Q: The target is chorismate mutase from an Actinomycetes bacterium.

Target sequence: MKSVRAFRGATQLATDTKTEMREAVIELLQEILSSNAITHDDLISILFTATPDLTSDFPAAGVRELGLVDLPLICAQEIDVKGSLPRTIRLLVHANSPLARSEITHKYLRGAAVLRPDLAKLSNDSSSKFESEPHN

Starting binder sequence: EITVYLKTTDPRNWWIDSPAFKAIAEEAVAEYKRENGVSDDPDSPYYVRARVGMVYGDDGNLYHRATIELERR

This is the structural model for those sequences.
Amino acid sequence: MKSVRAFRGATQLATDTKTEMREAVIELLQEILSSNAITHDDLISILFTATPDLTSDFPAAGVRELGLVDLPLICAQEIDVKGSLPRTIRLLVHANSPLARSEITHKYLRGAAVLRPDLAKLSNDSSSKFESEPHN
Amino acid sequence: EITVYLKTTDPRNWWIDSPAFKAIAEEAVAEYKRENGVSDDPDSPYYVRARVGMVYGDDGNLYHRATIELERR
């Protein structure tokens, strides 16, 4: 039986560009959705927040280009607490899911992994670096 | 540099292929390191950079793409 569940994640941009924002958000969203076995038809809504230093584009822009135009998407500015992590995008996904809350996998990528060091994914070795950004 | 692709099985659910593509990209990076003699030494002048994303091909299909290149530290 599926119930409404919420899924969280965060990522960080190195540079405030449309290209990096699009790719970082797409990376984060696909990690959340694939790790929790969420299908398109299960999705209810996605809330994006961006810290005030990110002004290059809406975080939702790239998601719409990849076929999620029929999904309610809303972007908001993150609360600007002094000393908080800069250039950060956060997601809150609502979807129908059979998962219990304790089974949900939340995702913290790139520089946002410092928010949940207990959830850091396996890193690349020093001889390689995986990125989702074309550079500018 | 080299580029690897994986066509999405369902473009409405394009993320379902993400774990499979990650494995493909990791193997391609490992092969590229071997072919180019890239050292694990953090003082080495080079490392392999993989840029991962999504792209529509000329055929209209949606693909995972990784571009793999040698990068100077």

A: All structures and outcomes here come from computation, with nothing measured in a laboratory.

Q: What is the net effect of asparagine in place of the binder's Trp15?

A: A large predicted loss in binding. Trp15, in the binder's first helix, lies against the target's Gln30, Leu33, Ser34, Thr39, His40, Leu43 and Leu68, and hydrogen-bonds to the Ile38 backbone. The mutant has no reliable placement, probably because small, polar asparagine cannot cover that partly hydrophobic patch.

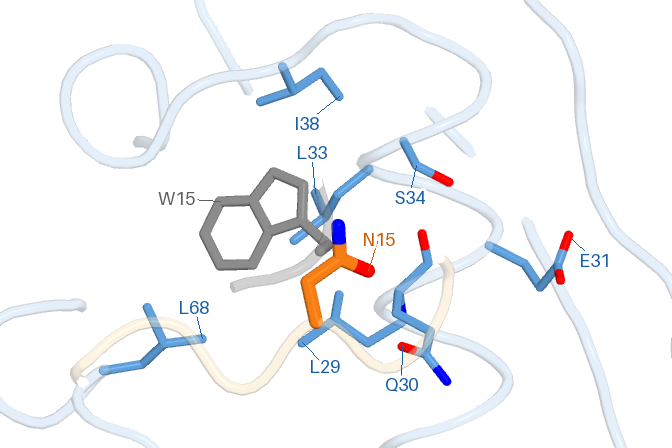
Asparagine (orange) in place of Trp15 (gray), overlaid on the earlier pose, with the target's Gln30, Leu33 and Leu68 in blue. In every panel, a dashed line is a polar contact in that particular model; the text goes by what most predictions agree on, which may be fewer bonds.

Q: Does phenylalanine in place of Trp15 bind more tightly or more loosely than the incumbent, the best design so far?

A: Far more loosely, by prediction, with no dependable pose. Phenylalanine is aromatic but smaller, and lacks the ring NH that can donate a hydrogen bond to the target's Ile38. Aromaticity alone seems insufficient.

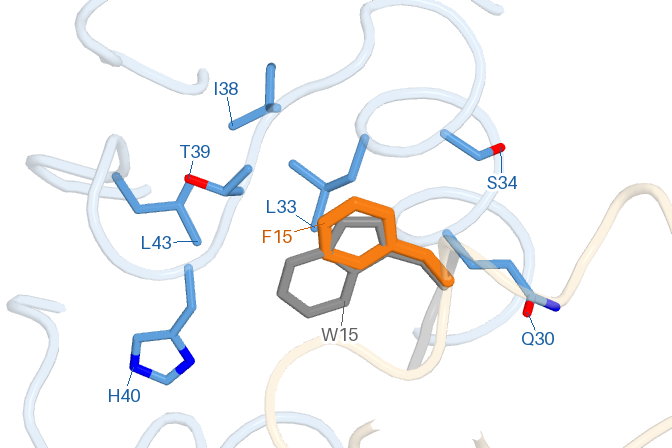
Phenylalanine in place of Trp15, overlaid on the earlier pose near the target's Leu33, Ile38 and His40.

Q: Does asparagine in place of Ala25 strengthen the binder's hold?

A: No, modelled binding gets much weaker, and the placement becomes uncertain. Ala25, in the first helix, only grazes the target's Phe130, so lost contact explains little. Asparagine's poor helix propensity may matter.

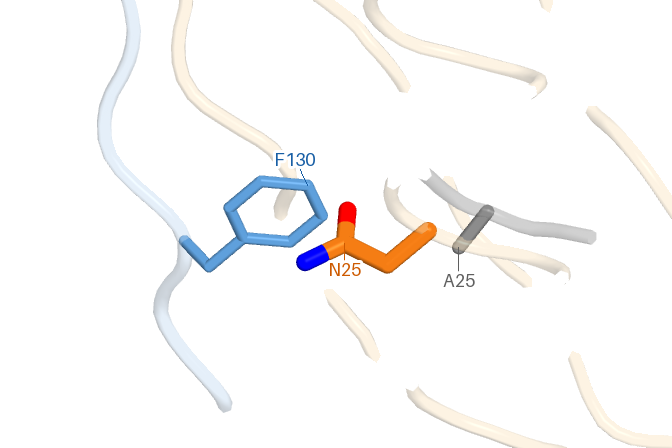
Asparagine in place of Ala25, overlaid on the earlier pose beside the target's Phe130.

Q: Is phenylalanine in place of Pro19 a gain-of-binding substitution?

A: No, it is predicted to be about neutral. Pro19, in the first helix, rests on the target's Ser34, and phenylalanine reaches Ser35 too. The binder's Ser18 now leans on Gln30 and moves its hydrogen bond from that residue to Ser34. Small polar serines probably offer a hydrophobic ring little reward.

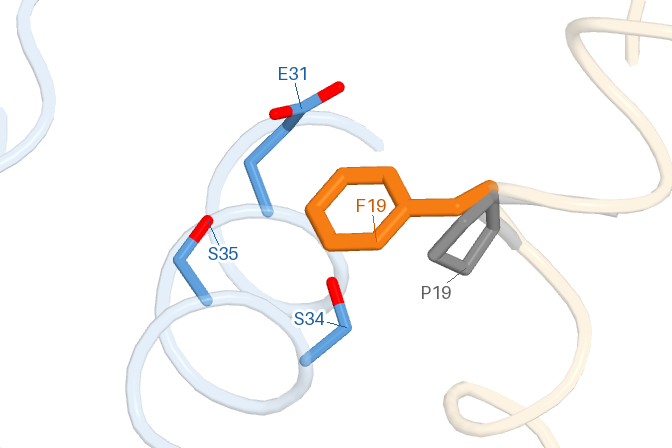
Phenylalanine in place of Pro19, with the target's Glu31, Ser34 and Ser35.

Q: With alanine in place of Phe21 and glutamate in place of Arg49, is the mutant better, worse or the same?

A: Much worse in the prediction, with no settled pose. Phe21, in the first helix, makes no consistent target contact but may support the binder's fold. Arg49, in the second strand, forms a salt bridge with the target's Glu131, which glutamate could repel, though it also sits near positive Lys129. Either substitution could be responsible.

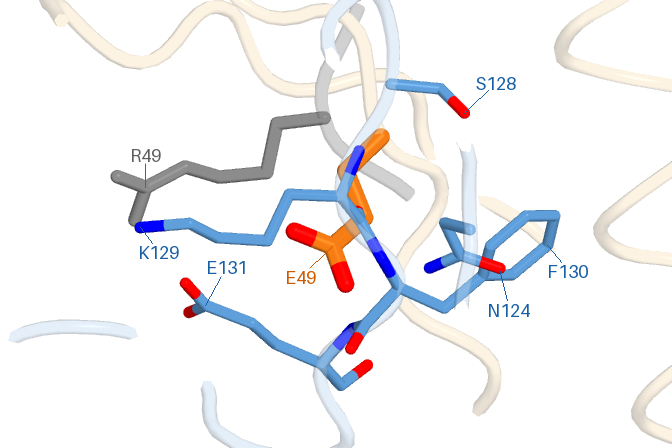
Glutamate in place of Arg49, overlaid on the earlier pose near the target's Lys129 and Glu131.

Q: What net effect does tyrosine in place of Ser18 have?

A: A net gain in predicted binding, making this mutant the incumbent. Serine, in the first helix, hydrogen-bonds to the target's Gln30. Tyrosine lies across Gln30 and Glu31 and hydrogen-bonds to Glu31. That broader contact apparently outweighs lost packing of the binder's Lys33 on Ser128 and Arg49 on Glu131.

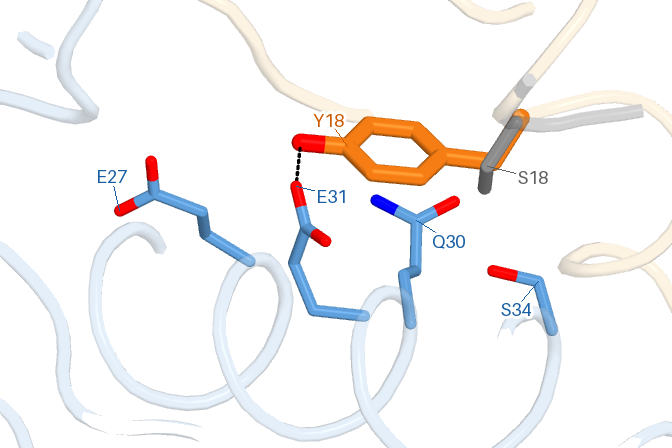
Tyrosine in place of Ser18, with the target's Gln30 and Glu31.

Q: Is binding tighter or looser with phenylalanine in place of Arg73?

A: It is expected to be far looser, and no convincing complex emerges. Arg73, the binder's last residue, hydrogen-bonds to the backbone of the target's Ser126. Phenylalanine's side chain cannot donate such a bond and carries no charge, which may unsettle this polar edge.

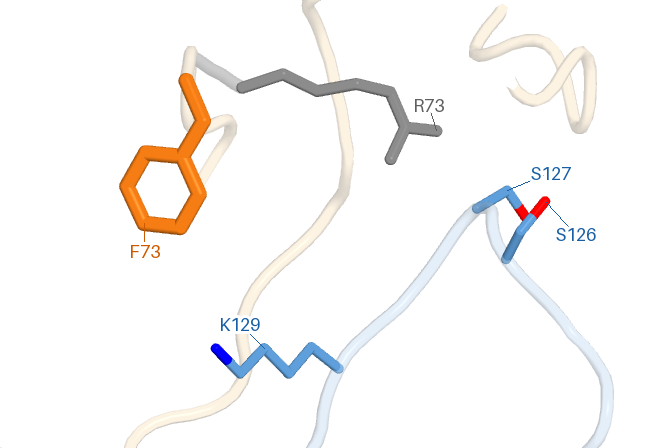
Phenylalanine in place of Arg73, overlaid on the earlier pose near the target's Ser126, Ser127 and Lys129.

Q: Does tyrosine in place of Lys22 strengthen binding?

A: No, computed binding weakens sharply, leaving the pose in doubt. In the incumbent, Lys22 reaches from the first helix to form a salt bridge with the target's Glu31. Neutral tyrosine cannot replace that charge pairing, a likely cause.

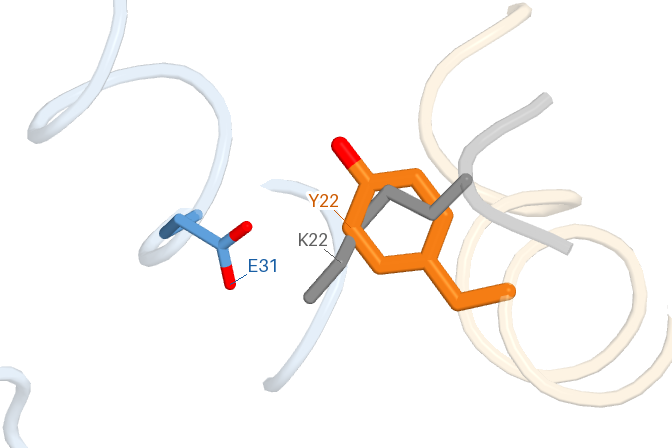
Tyrosine in place of Lys22, with the target's Glu31.

Q: Should histidine in place of Tyr18 count as a gain?

A: No, it is predicted to lose heavily, with no trustworthy placement. Histidine is shorter and may fail both to cover the target's Gln30 and to reach Glu31. Yet the still smaller serine supports a pose, so size cannot be the whole explanation.

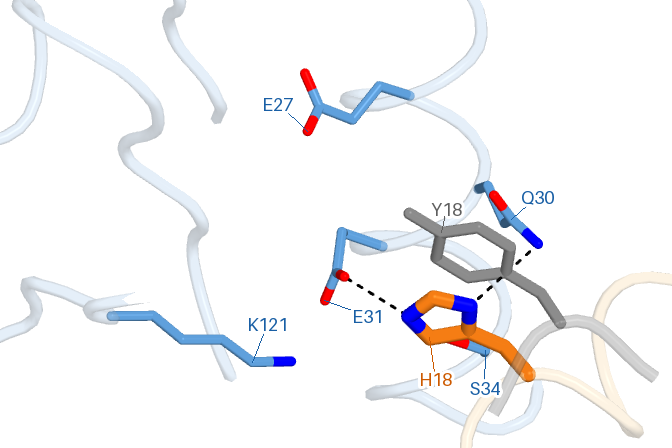
Histidine in place of Tyr18, with the target's Glu27, Gln30 and Glu31.

Q: Are valine in place of Trp15 and methionine in place of Leu62 together better, worse or the same?

A: Far worse as modelled, and the binder's position is unresolved. Valine offers neither tryptophan's broad face nor its hydrogen bond, while Leu62, in the third strand, merely brushes the target's Leu66. The earlier Trp15 mutants make valine the likelier cause, but the two are not separated.

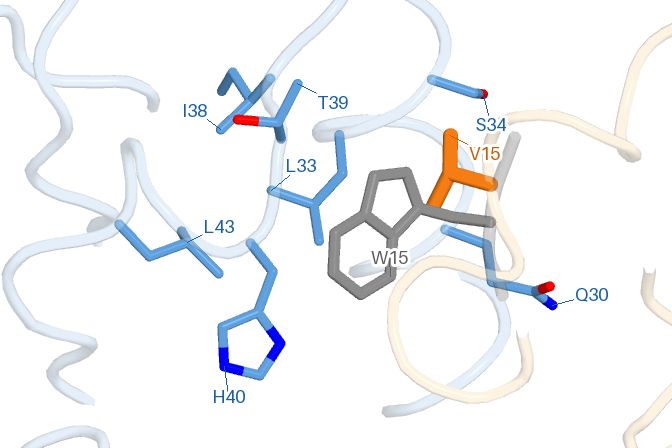
Valine in place of Trp15, overlaid on the earlier pose near the target's Leu33, His40 and Leu43.

Q: What is the net effect of serine in place of Asp40 with arginine in place of Leu62?

A: A large computed loss, without a credible pose. The binder's Asp40, in a loop, hydrogen-bonds through its backbone to the target's Ser126, which serine could in principle also do. Arginine brings charge near the target's hydrophobic Leu66. A changed loop shape or that mismatch might matter, but neither is isolated.

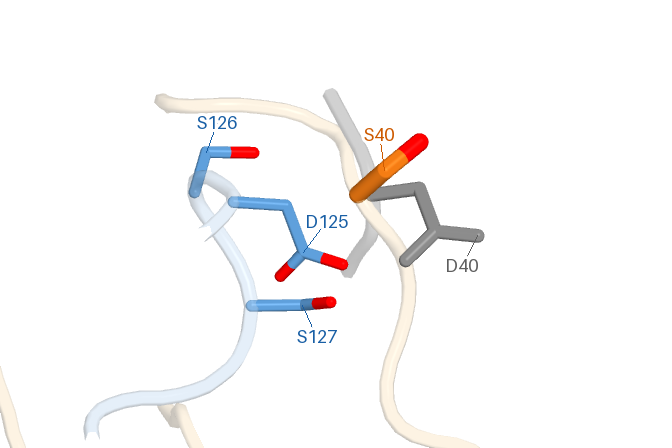
Serine in place of Asp40, with the target's Asp125, Ser126 and Ser127.

Q: Does glutamate in place of Tyr18 tighten or loosen binding?

A: It loosens predicted binding greatly, and no firm placement remains. The ring that lies on the target's Gln30 and Glu31 gives way to a negative charge, which Glu27 and Glu31 probably repel.

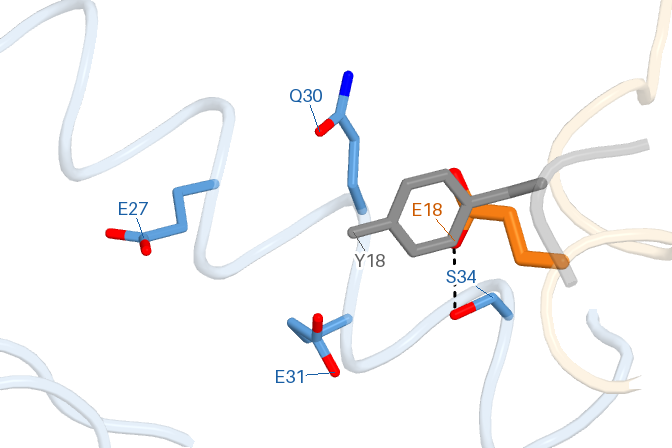
Glutamate in place of Tyr18, with the target's Glu27, Gln30 and Glu31.

Q: Does glutamate in place of Trp15 strengthen the hold?

A: No, binding is expected to be much weaker, again without a reliable pose. Glutamate removes the large ring and would put a charge against the target's Leu33, Leu43 and Leu68, where shedding water is likely costly.

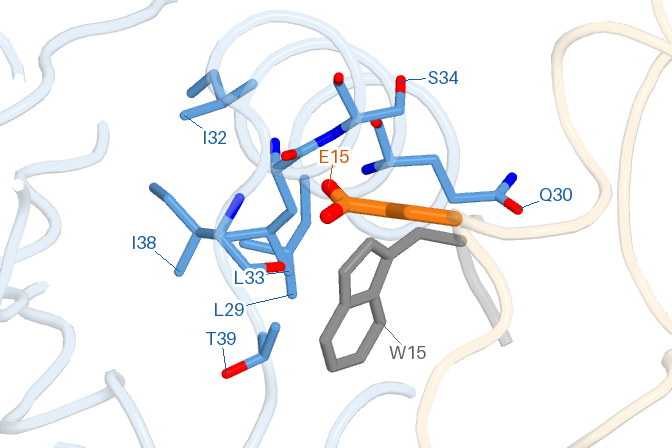
Glutamate in place of Trp15, overlaid on the earlier pose near the target's Leu29, Leu33 and Ile38.

Q: Is asparagine in place of Arg12 a gain-of-binding substitution?

A: No, modelled binding is roughly unchanged, and the incumbent stays. This loop residue gives up its packing on the target's His40 and its salt bridge with Asp41, but keeps its backbone hydrogen bond to His40. The side-chain contacts therefore seem dispensable.

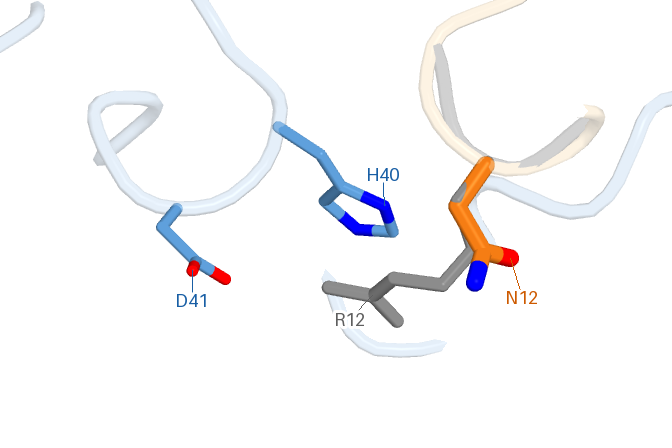
Asparagine in place of Arg12, with the target's His40 and Asp41.

Q: Is phenylalanine in place of Tyr18 better, worse or the same?

A: Much worse by prediction, with an uncertain pose. Only the hydroxyl is removed, which points to the hydrogen bond with the target's Glu31. Since serine is tolerated, a hydroxyl may suit this polar patch, whereas a bare ring covers polar groups without compensating them.

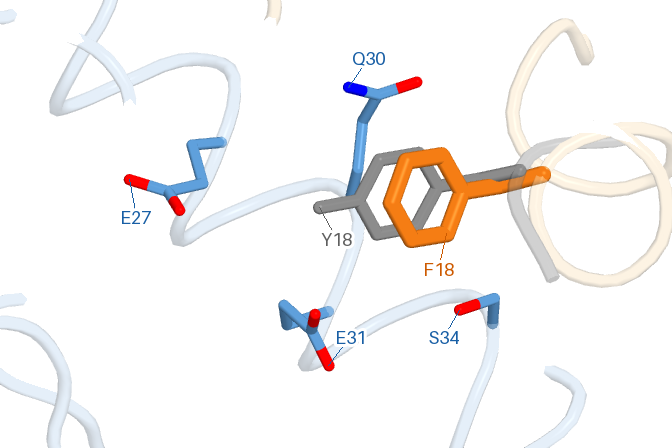
Phenylalanine in place of Tyr18, overlaid on the earlier pose near the target's Gln30 and Glu31.

Q: What does glutamine in place of His64 do on balance?

A: It brings a predicted net gain and joins Tyr18 in the new incumbent. From the third strand, both histidine and glutamine hydrogen-bond to the target's Gln30, so the contacts do not explain the improvement. A flexible amide may simply make that bond more comfortably.

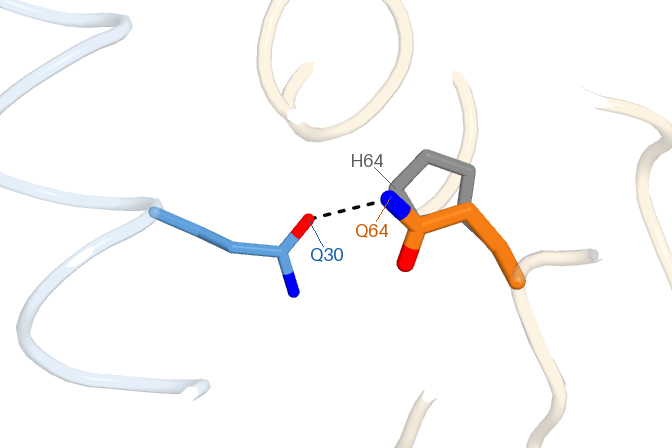
Glutamine in place of His64, with the target's Gln30.

Q: With alanine in place of Arg49 and valine in place of Met54, is binding tighter or looser?

A: Tighter, as computed, and both substitutions are carried forward. Both sit in the second strand, and the pose shifts. Arg49 by now only skims the target's Glu131, and alanine just skims Phe130. Met54 rests on Leu66, while valine contacts both Ile26 and Leu66 and makes a backbone hydrogen bond to Arg22. The binder's Tyr56 also settles onto Leu66. Valine suits strands and hydrophobic patches, but the credit cannot be divided.

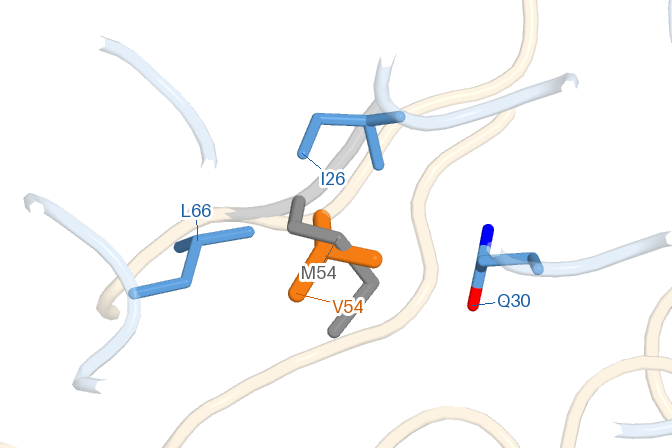
Valine in place of Met54, with the target's Ile26, Gln30 and Leu66.

Q: Does methionine in place of Asn13 strengthen binding?

A: No, predicted binding gets far weaker. Asn13, in the loop before the first helix, sits against the target's Thr39 and His40 and hydrogen-bonds to the His40 backbone. Methionine lacks that bond and lies on Ala37 and Thr39 in a shifted pose. The binder's Arg12 loses its backbone bond to His40, Trp14 leaves Ile26, and Trp15 leaves Leu68. Asparagine thus appears to position its neighbours.

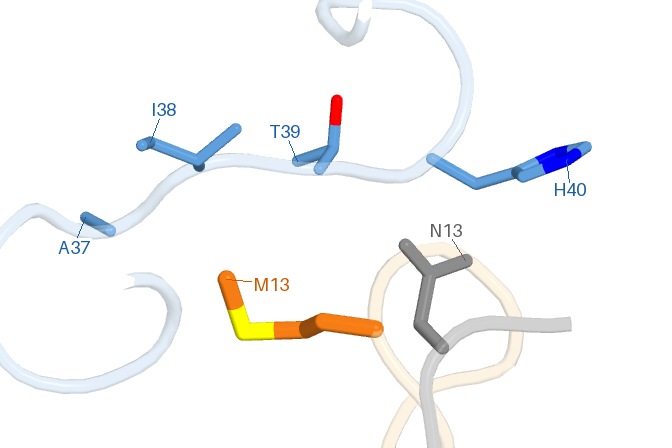
Methionine in place of Asn13, with the target's Ala37, Thr39 and His40.

Q: Which design is best overall?

A: The one carrying Tyr18, Ala49, Val54 and Gln64. It is predicted to bind far better than the start, with a confidently modelled interface.

Final binder sequence: EITVYLKTTDPRNWWIDYPAFKAIAEEAVAEYKRENGVSDDPDSPYYVAARVGVVYGDDGNLYQRATIELERR

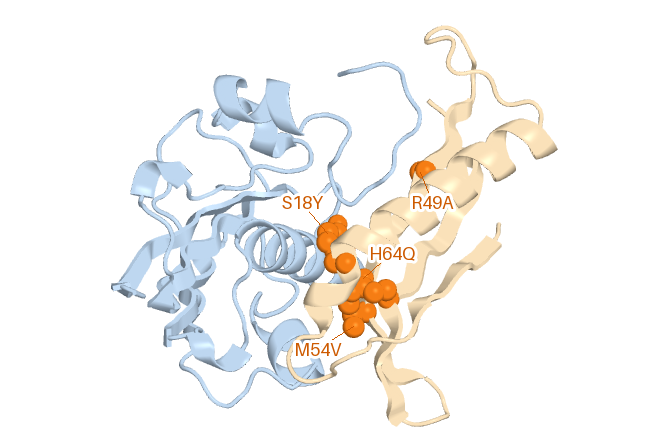
The whole final complex, with the target pale blue, the binder pale orange and the side chains that differ from the start as orange spheres.

Q: What does this target want from a binder?

A: The predictions favor tryptophan at binder position 15, covering the target's Leu33, Leu43 and Leu68 and bonding to the Ile38 backbone, with Asn13 holding the His40 backbone. The binder's Trp14, Val54 and Tyr56 supply hydrophobic contact around the target's Ile26 and Leu66, though none is tested alone.

Around the target's Gln30 and Glu31, they favor matched polar partners: tyrosine with its hydroxyl at binder position 18, positive lysine at 22 and glutamine at 64. They also favor keeping small Ala25 against the target's Phe130, and Arg73, which pairs with Glu133 in the final pose. Binder positions 12 and 19 each tolerate the one substitution tried, and 49 need not be arginine.

The choices to avoid, by these predictions, are smaller or charged residues at 15, histidine, glutamate or phenylalanine at 18, asparagine at 25, and trading the polar side chains at 13, 22 or 73 for more hydrophobic ones.